User: The target is the Cthe-2314-like HEPN domain-containing protein from Bacillota.

Target sequence: MTLDDFHFMVGQTIMYCQVIEHDVKHIYAAMHVGDFYENLDKIKKWSLGQTVQKLKELDFNSKSHYISANDYNFLKQMTEKRNHWCHQTYQNFLYNKQFLQSKEYADECRKLAHDNGRLLDVCDALEKVRIQAVKDFGRD

Starting nanobody, numbered sequentially along the chain: EVQLVESGGGLVQAGGSLRLSCVASGIIIDNNQMAWYRQPPGNERDWVATIFRESTFYADSVKGRFTVSRDNAKNTLYLQMNSLEPEDTATYYCWDLTRRIWGQGTLVTVSS

Predicted structure:
Amino acid sequence: MTLDDFHFMVGQTIMYCQVIEHDVKHIYAAMHVGDFYENLDKIKKWSLGQTVQKLKELDFNSKSHYISANDYNFLKQMTEKRNHWCHQTYQNFLYNKQFLQSKEYADECRKLAHDNGRLLDVCDALEKVRIQAVKDFGRD
Amino acid sequence: EVQLVESGGGLVQAGGSLRLSCVASGIIIDNNQMAWYRQPPGNERDWVATIFRESTFYADSVKGRFTVSRDNAKNTLYLQMNSLEPEDTATYYCWDLTRRIWGQGTLVTVSS
């Protein structure tokens, strides 16, 4: 993969991570009792892992079960993917001038192609869930 | 109207080969990021292969046996599957990640 294409896919992957974090918090805030915007403010500093766990508990106890058990498992693992693509992606480029020709770069490109697709699929699923939960719980 | 339609699935013996096709209509797939996923019976969808522009990527389980390709003149994505194993039994889905569209799937059954 060309370096330009790699940068493009990394940018998309970072965007998907941010959208997922936003949507998980909004789904939780919509479903939790109380004022929607107060709920958002109370959780704004929660880690993704804390938010996912609290949402799973809330969703499990609801009639609707908005998110599958498999998607919760992926969301729990997403902190590692976010940390890799957001914070660690370019470390090898700093210290290895021949990284683009390496097996390690080829392995990173393959991992990126896989993670990018999985994150997009979850983005699309969570967007639908957020819209439905906001509607079902009468939030604006 | 935008659609992706997979075909070429069927029953095949272990060691055999199949070629899947994904024909796009209502969109042009040139240079798009596209993928093949598969869903084994009773399991989640698993990544098989991705194509983006001229780059291709494969899951470890299929590397060296499967080849993804694109024919822009026919607006078609292909998956050539060689040396098929019973573990390759699944419904295979075409996905255009650029357009955010899934196909309906085609069933591949590999018998021992």

Model: All structures and binding outcomes here are computed predictions, with no experimental measurement behind them.

User: What happens with Phe52 to Leu and Tyr58 to Asn, in the binder's CDR2 loop?

Model: Phe52 rests against target Asp5, Phe8 and Met9, while Tyr58 grazes target Arg110. The mutant scores about level with the start, which remains the best design so far. Leu52 loses the Phe8 contact, Asn58 still grazes Arg110, and binder Lys63 brings a like charge near that arginine.

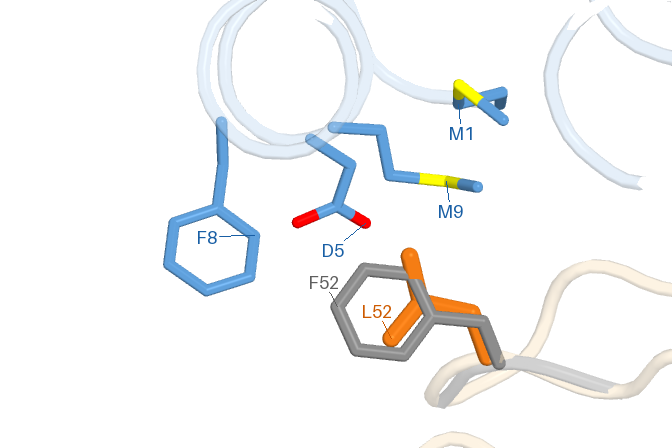
Phe52 to Leu near target Asp5, Phe8 and Met9, with the old side chain gray, the new one orange and target residues blue. Dashes in these pictures mark polar contacts in a single prediction; the discussion ignores those that don't recur across predictions.

User: What about Arg53 to Tyr in CDR2 with Arg100 to Lys in CDR3?

Model: Arg53 forms a salt bridge with target Asp5; Arg100 forms one with target Asp124 and touches Leu120. This pair scores far below the start, with no reliable bound structure. Tyrosine lacks the charge and lysine has less reach, so either bridge may suffer.

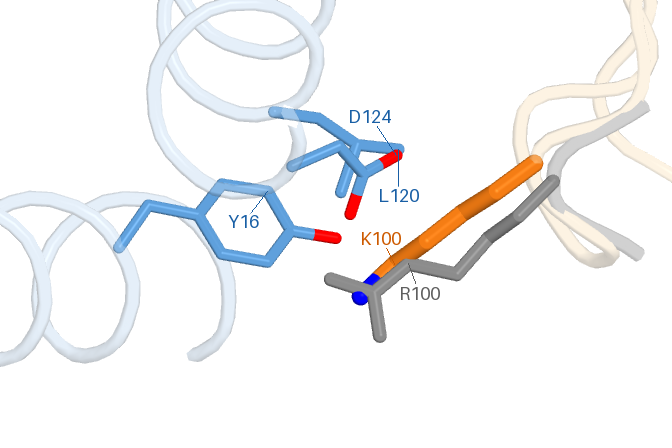
Arg100 to Lys, overlaid on the earlier pose, near target Tyr16, Leu120 and Asp124.

User: And Glu54 to Asp with Phe57 to Glu, in CDR2?

Model: Glu54 has no steady contact, whereas Phe57 lies against target Met1, Cys109, Arg110 and Ala113. The mutant scores far below the start and cannot be confidently placed. A charge in that largely nonpolar patch is a plausible cause, though neither substitution is isolated.

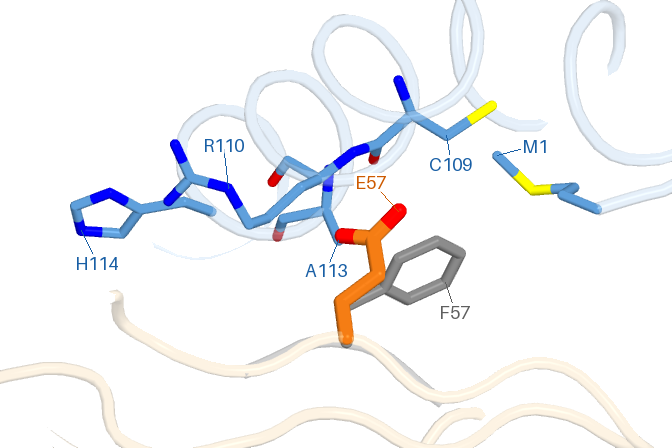
Phe57 to Glu, overlaid on the earlier pose, near target Met1, Cys109, Arg110 and Ala113.

User: How about Thr50 to Phe in CDR2 with Leu97 to Phe in CDR3?

Model: Thr50 touches target Ala113, and Leu97 touches target Leu120. Together the substitutions score far below the start. The binding arrangement is uncertain, perhaps because the rings crowd the target's helical surface.

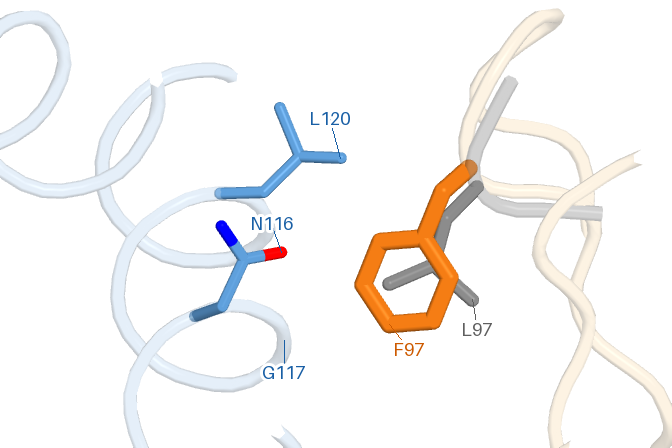
Leu97 to Phe, overlaid on the earlier pose, near target Asn116, Gly117 and Leu120.

User: What do Thr50 to Tyr and Phe52 to Asn do?

Model: Thr50 meets target Ala113, and Phe52 covers target Asp5, Phe8 and Met9. The result scores far below the start, without a dependable pose. Added bulk at 50 or lost hydrophobic surface at 52 could be responsible.

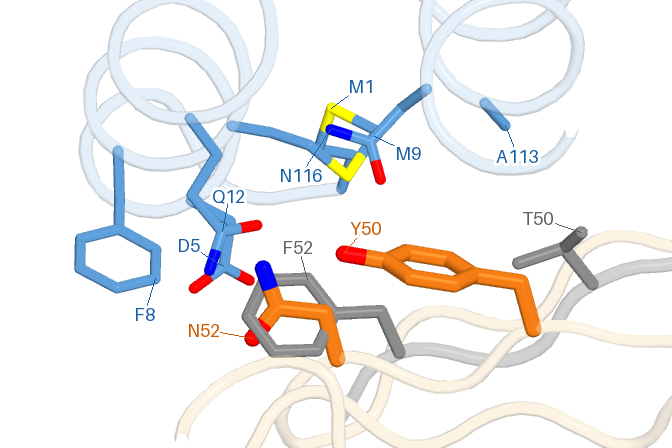
Phe52 to Asn and Thr50 to Tyr near target Phe8, Met9 and Ala113.

User: And Arg53 to Trp?

Model: Arg53 pairs with target Asp5. This mutant scores far below the start, and its placement is unclear. As a single substitution, it suggests that the charge pairing matters, although tryptophan's bulk may also hurt.

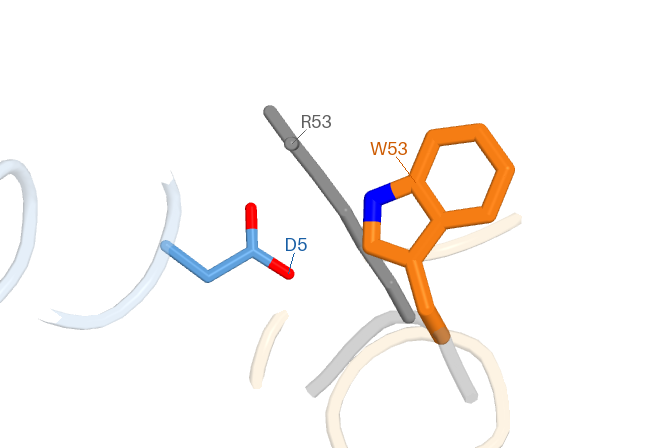
Arg53 to Trp, overlaid on the earlier pose, beside target Asp5.

User: What about Thr50 to Ser with Phe52 to His?

Model: Thr50 sits against target Ala113, and Phe52 against the target patch around Phe8. The pair scores far below the start and yields no trustworthy complex. Both substitutions reduce nonpolar surface, which may loosen the packing.

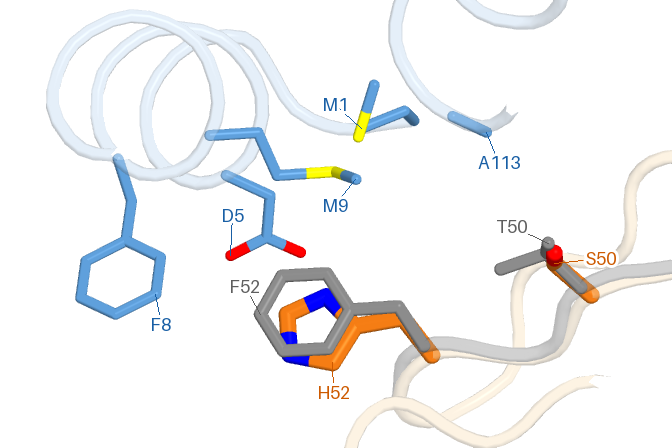
Phe52 to His and Thr50 to Ser, overlaid on the earlier pose, near target Phe8, Met9 and Ala113.

User: How do Phe57 to Ile and Tyr58 to Trp fare?

Model: Phe57 contacts target Met1, Cys109, Arg110 and Ala113, while Tyr58 only brushes Arg110. The mutant scores far below the start. Without a reliable pose, the effects of branching at 57 and bulk at 58 cannot be told apart.

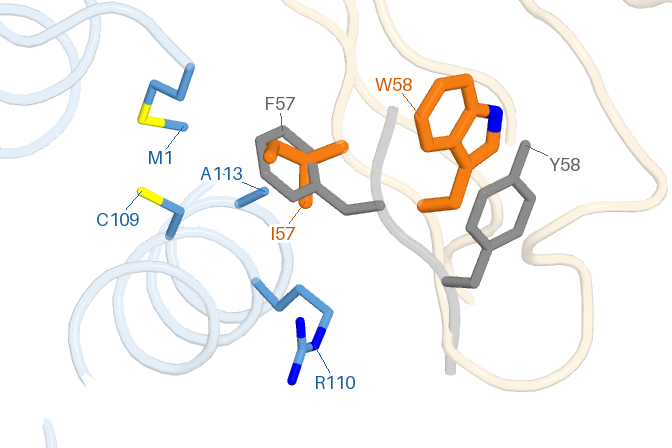
Phe57 to Ile and Tyr58 to Trp near target Met1, Cys109, Arg110 and Ala113.

User: And Arg100 to Gln?

Model: Arg100 lies along target Leu120 and bridges to Asp124. Glutamine here scores far below the start, leaving the binding mode unresolved. A neutral amide cannot form the salt bridge, which probably explains the drop.

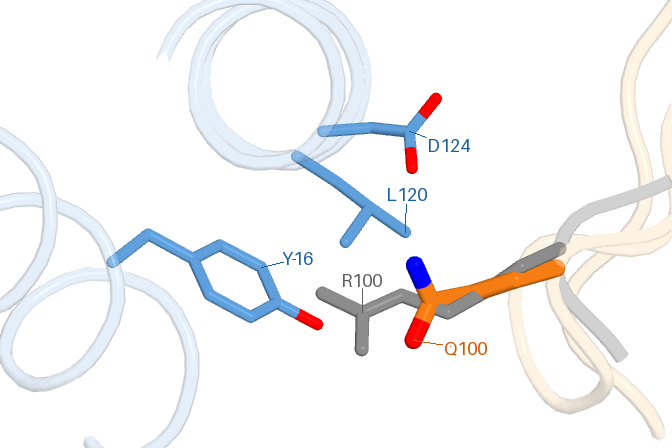
Arg100 to Gln near target Tyr16, Leu120 and Asp124.

User: What does Thr56 to Ile do in CDR2?

Model: Thr56 makes no lasting contact with the target. The mutant scores above the start and becomes the best design so far, so Ile56 carries forward. It makes no lasting contact either, so the contacts do not explain the gain.

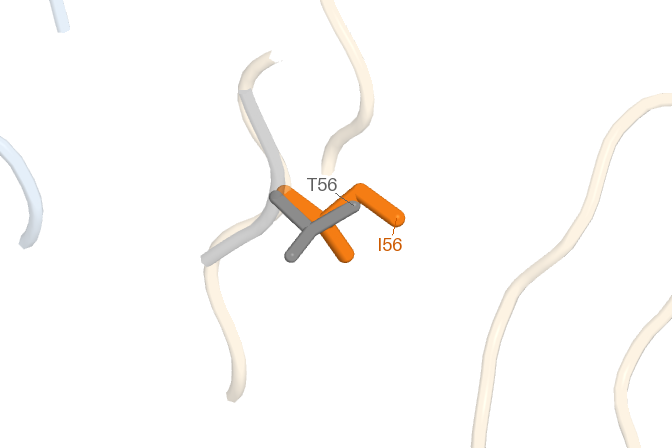
Thr56 to Ile, with no target residue close enough to draw.

User: On that background, what about Phe52 to Leu?

Model: Phe52 presses against target Asp5, Phe8 and Met9. Leucine scores below the best design so far. It loses Phe8, and binder Arg53 no longer packs against target Asp5, suggesting a looser fit in this setting.

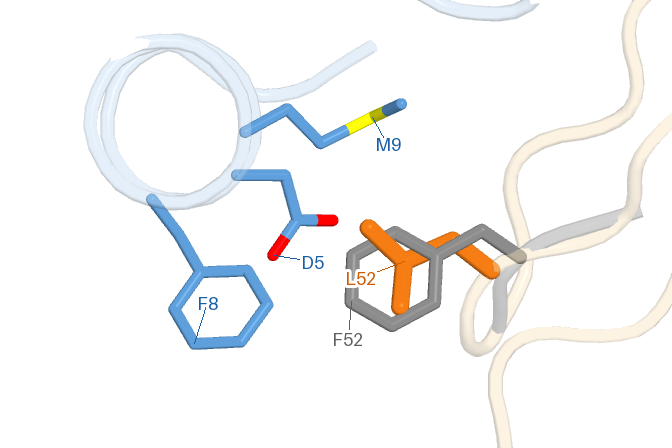
Phe52 to Leu near target Asp5, Phe8 and Met9.

User: And Phe57 to Leu with Leu97 to Phe?

Model: Phe57 touches target Met1, Cys109, Arg110 and Ala113; Leu97 meets target Leu120. This combination scores far below the best design so far, with no convincing pose. Both mutants containing Phe97 fare badly, which casts suspicion on it, but neither isolates it.

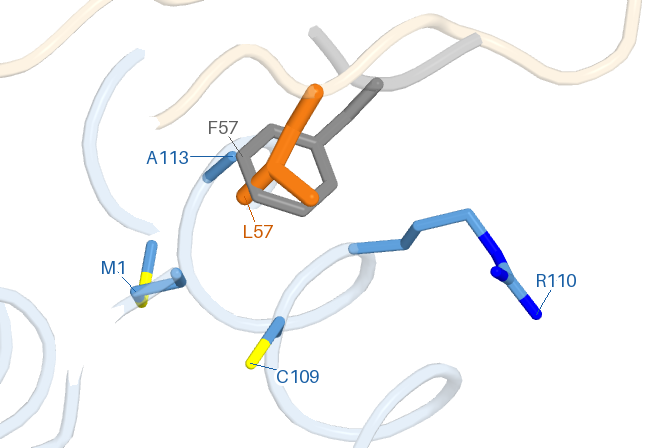
Phe57 to Leu near target Met1, Cys109, Arg110 and Ala113.

User: What about Phe52 to Leu with Phe57 to Val?

Model: Phe52 covers target Asp5, Phe8 and Met9, and Phe57 covers target Met1, Cys109, Arg110 and Ala113. The mutant scores above the best design so far and replaces it, so both substitutions join Ile56.

Leu52 keeps the ring's partners, including Phe8, while Val57 gives up only Cys109. Binder Gln33 gains a hydrogen bond to target Gln12, binder Ser55 gains one to the target's Thr2 backbone, and binder Trp47 reaches target Ala113. Binder Thr50 and Arg53 lose packing against Ala113 and Asp5, respectively. The smaller side chains may let the binder settle differently, which could explain why Leu52 is favored here but not alone.

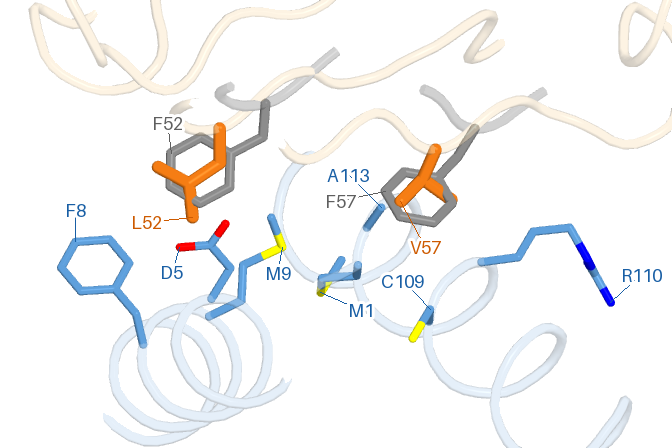
Phe57 to Val and Phe52 to Leu near target Met1, Phe8, Met9, Arg110 and Ala113.

User: From there, how do Leu52 to Tyr and Tyr58 to Asn fare?

Model: Leu52 contacts target Asp5, Phe8 and Met9, and Tyr58 skims target Arg110. The pair scores far below the best design so far and cannot be reliably positioned. Since Asn58 is tolerated in the first mutant, the large, more polar Tyr52 seems the likelier cause.

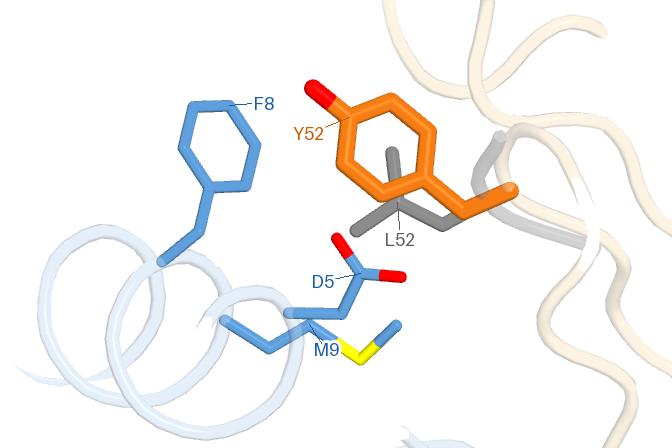
Leu52 to Tyr, overlaid on the earlier pose, near target Asp5, Phe8 and Met9.

User: And Val57 to Trp?

Model: Val57 nestles against target Met1, Arg110 and Ala113. With tryptophan, the binder scores far below the best design so far. The ring gains target Met9 and Cys109 but leaves Arg110, while binder Ser55 loses its packing against target Met1 and Asp5 and its hydrogen bond to Thr2. The bulk probably displaces that part of CDR2.

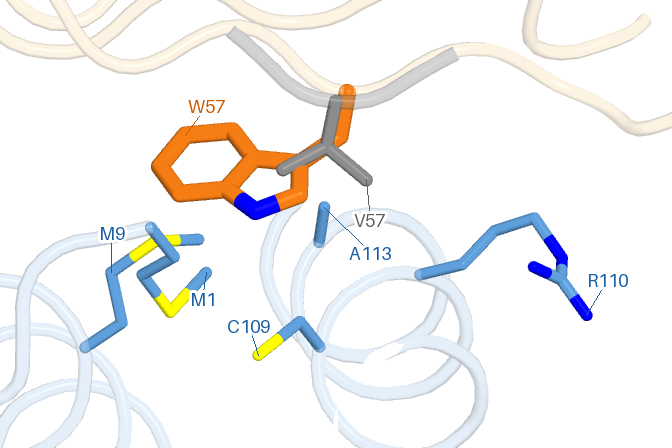
Val57 to Trp near target Met1, Met9, Cys109, Arg110 and Ala113.

User: What about Thr50 to Ser with Ser55 to Gly, in CDR2?

Model: Thr50 now only brushes target Met9 and Ala113. Ser55 touches target Met1 and hydrogen-bonds to Asp5 and the Thr2 backbone. The mutant scores far below the best design so far, with no dependable structure. Losing the Ser55 hydroxyl is a plausible reason, though Ser50 may contribute.

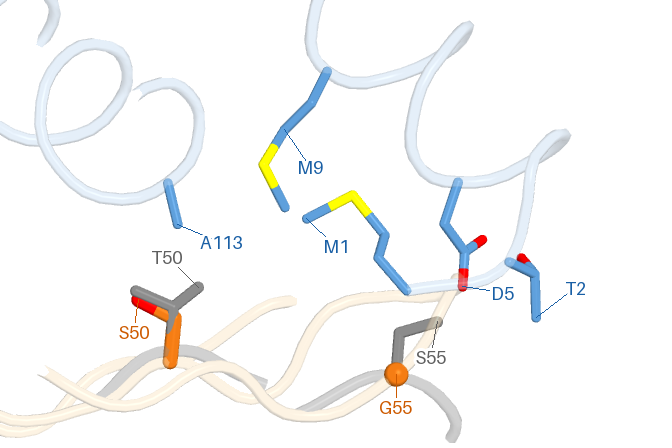
Ser55 to Gly and Thr50 to Ser, overlaid on the earlier pose, near target Met1, Thr2, Asp5 and Ala113.

User: What does Arg53 to Ile do?

Model: Arg53 still holds its salt bridge to target Asp5. Isoleucine scores far below the best design so far. It hardly reaches Asp5, and binder Leu52 loses target Phe8. The backbones of binder Glu54 and Ser55 gain hydrogen bonds to Asp5, but these apparently cannot replace the charge pair.

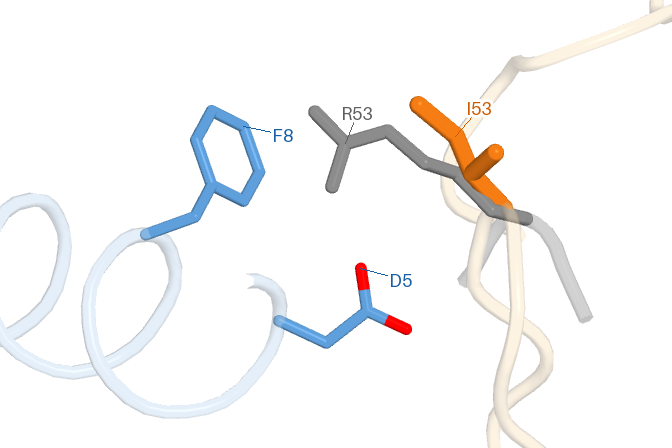
Arg53 to Ile near target Asp5 and Phe8.

User: And Leu97 to Trp?

Model: Leu97 leans on target Leu120. This mutant scores below the best design so far. Trp97 instead touches target Gln12 and hydrogen-bonds to Tyr16, while binder Trp95 loses target Gly117. The new contacts seem not to repay the lost packing.

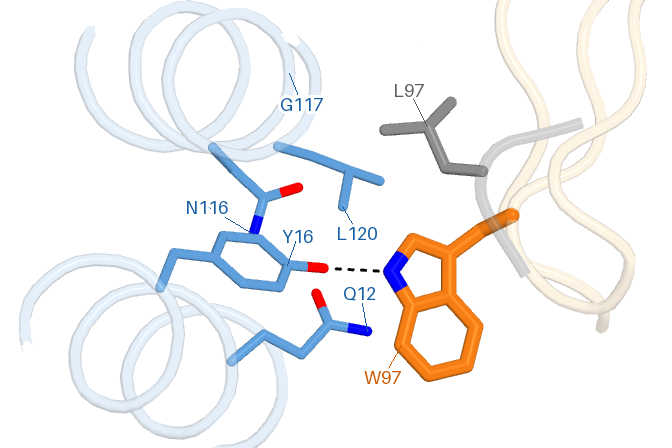
Leu97 to Trp near target Gln12, Tyr16, Gly117 and Leu120.

User: Which design is best overall?

Model: The one combining Phe52 to Leu, Thr56 to Ile and Phe57 to Val. It scores far above the start, and its predicted interface is confident.

Final sequence: EVQLVESGGGLVQAGGSLRLSCVASGIIIDNNQMAWYRQPPGNERDWVATILRESIVYADSVKGRFTVSRDNAKNTLYLQMNSLEPEDTATYYCWDLTRRIWGQGTLVTVSS

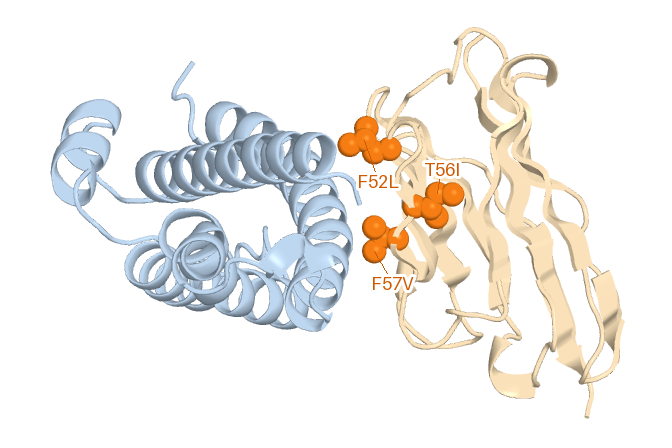
The final complex, with the target pale blue, the binder pale orange and the substituted side chains as orange spheres.

User: What does this target want from a binder?

Model: The predictions favor hydrophobic packing flanked by salt bridges. Binder Arg53 and Arg100 pair with target Asp5 and Asp124, and framework Asp60 pairs with target Arg110. Binder Leu52 covers target Phe8 and Met9, binder Val57 meets Met1 and Ala113, and binder Leu97 meets Leu120. Leu52 and Val57 are favored together, and Ile56 helps without steady contact.

The binder's small, polar Ser55 supplies hydrogen bonds, as does its Gln33, while its Trp47 and Trp95 lie against the helical surface. Gln33, Asp60 and these tryptophans are never substituted, so their importance is inferred from contacts alone.

The predictions disfavor neutral replacements for either arginine and tryptophan at 57 or 97. Paired substitutions also argue, less firmly, against polar residues at 52, a charge at 57, glycine at 55 and replacing Thr50.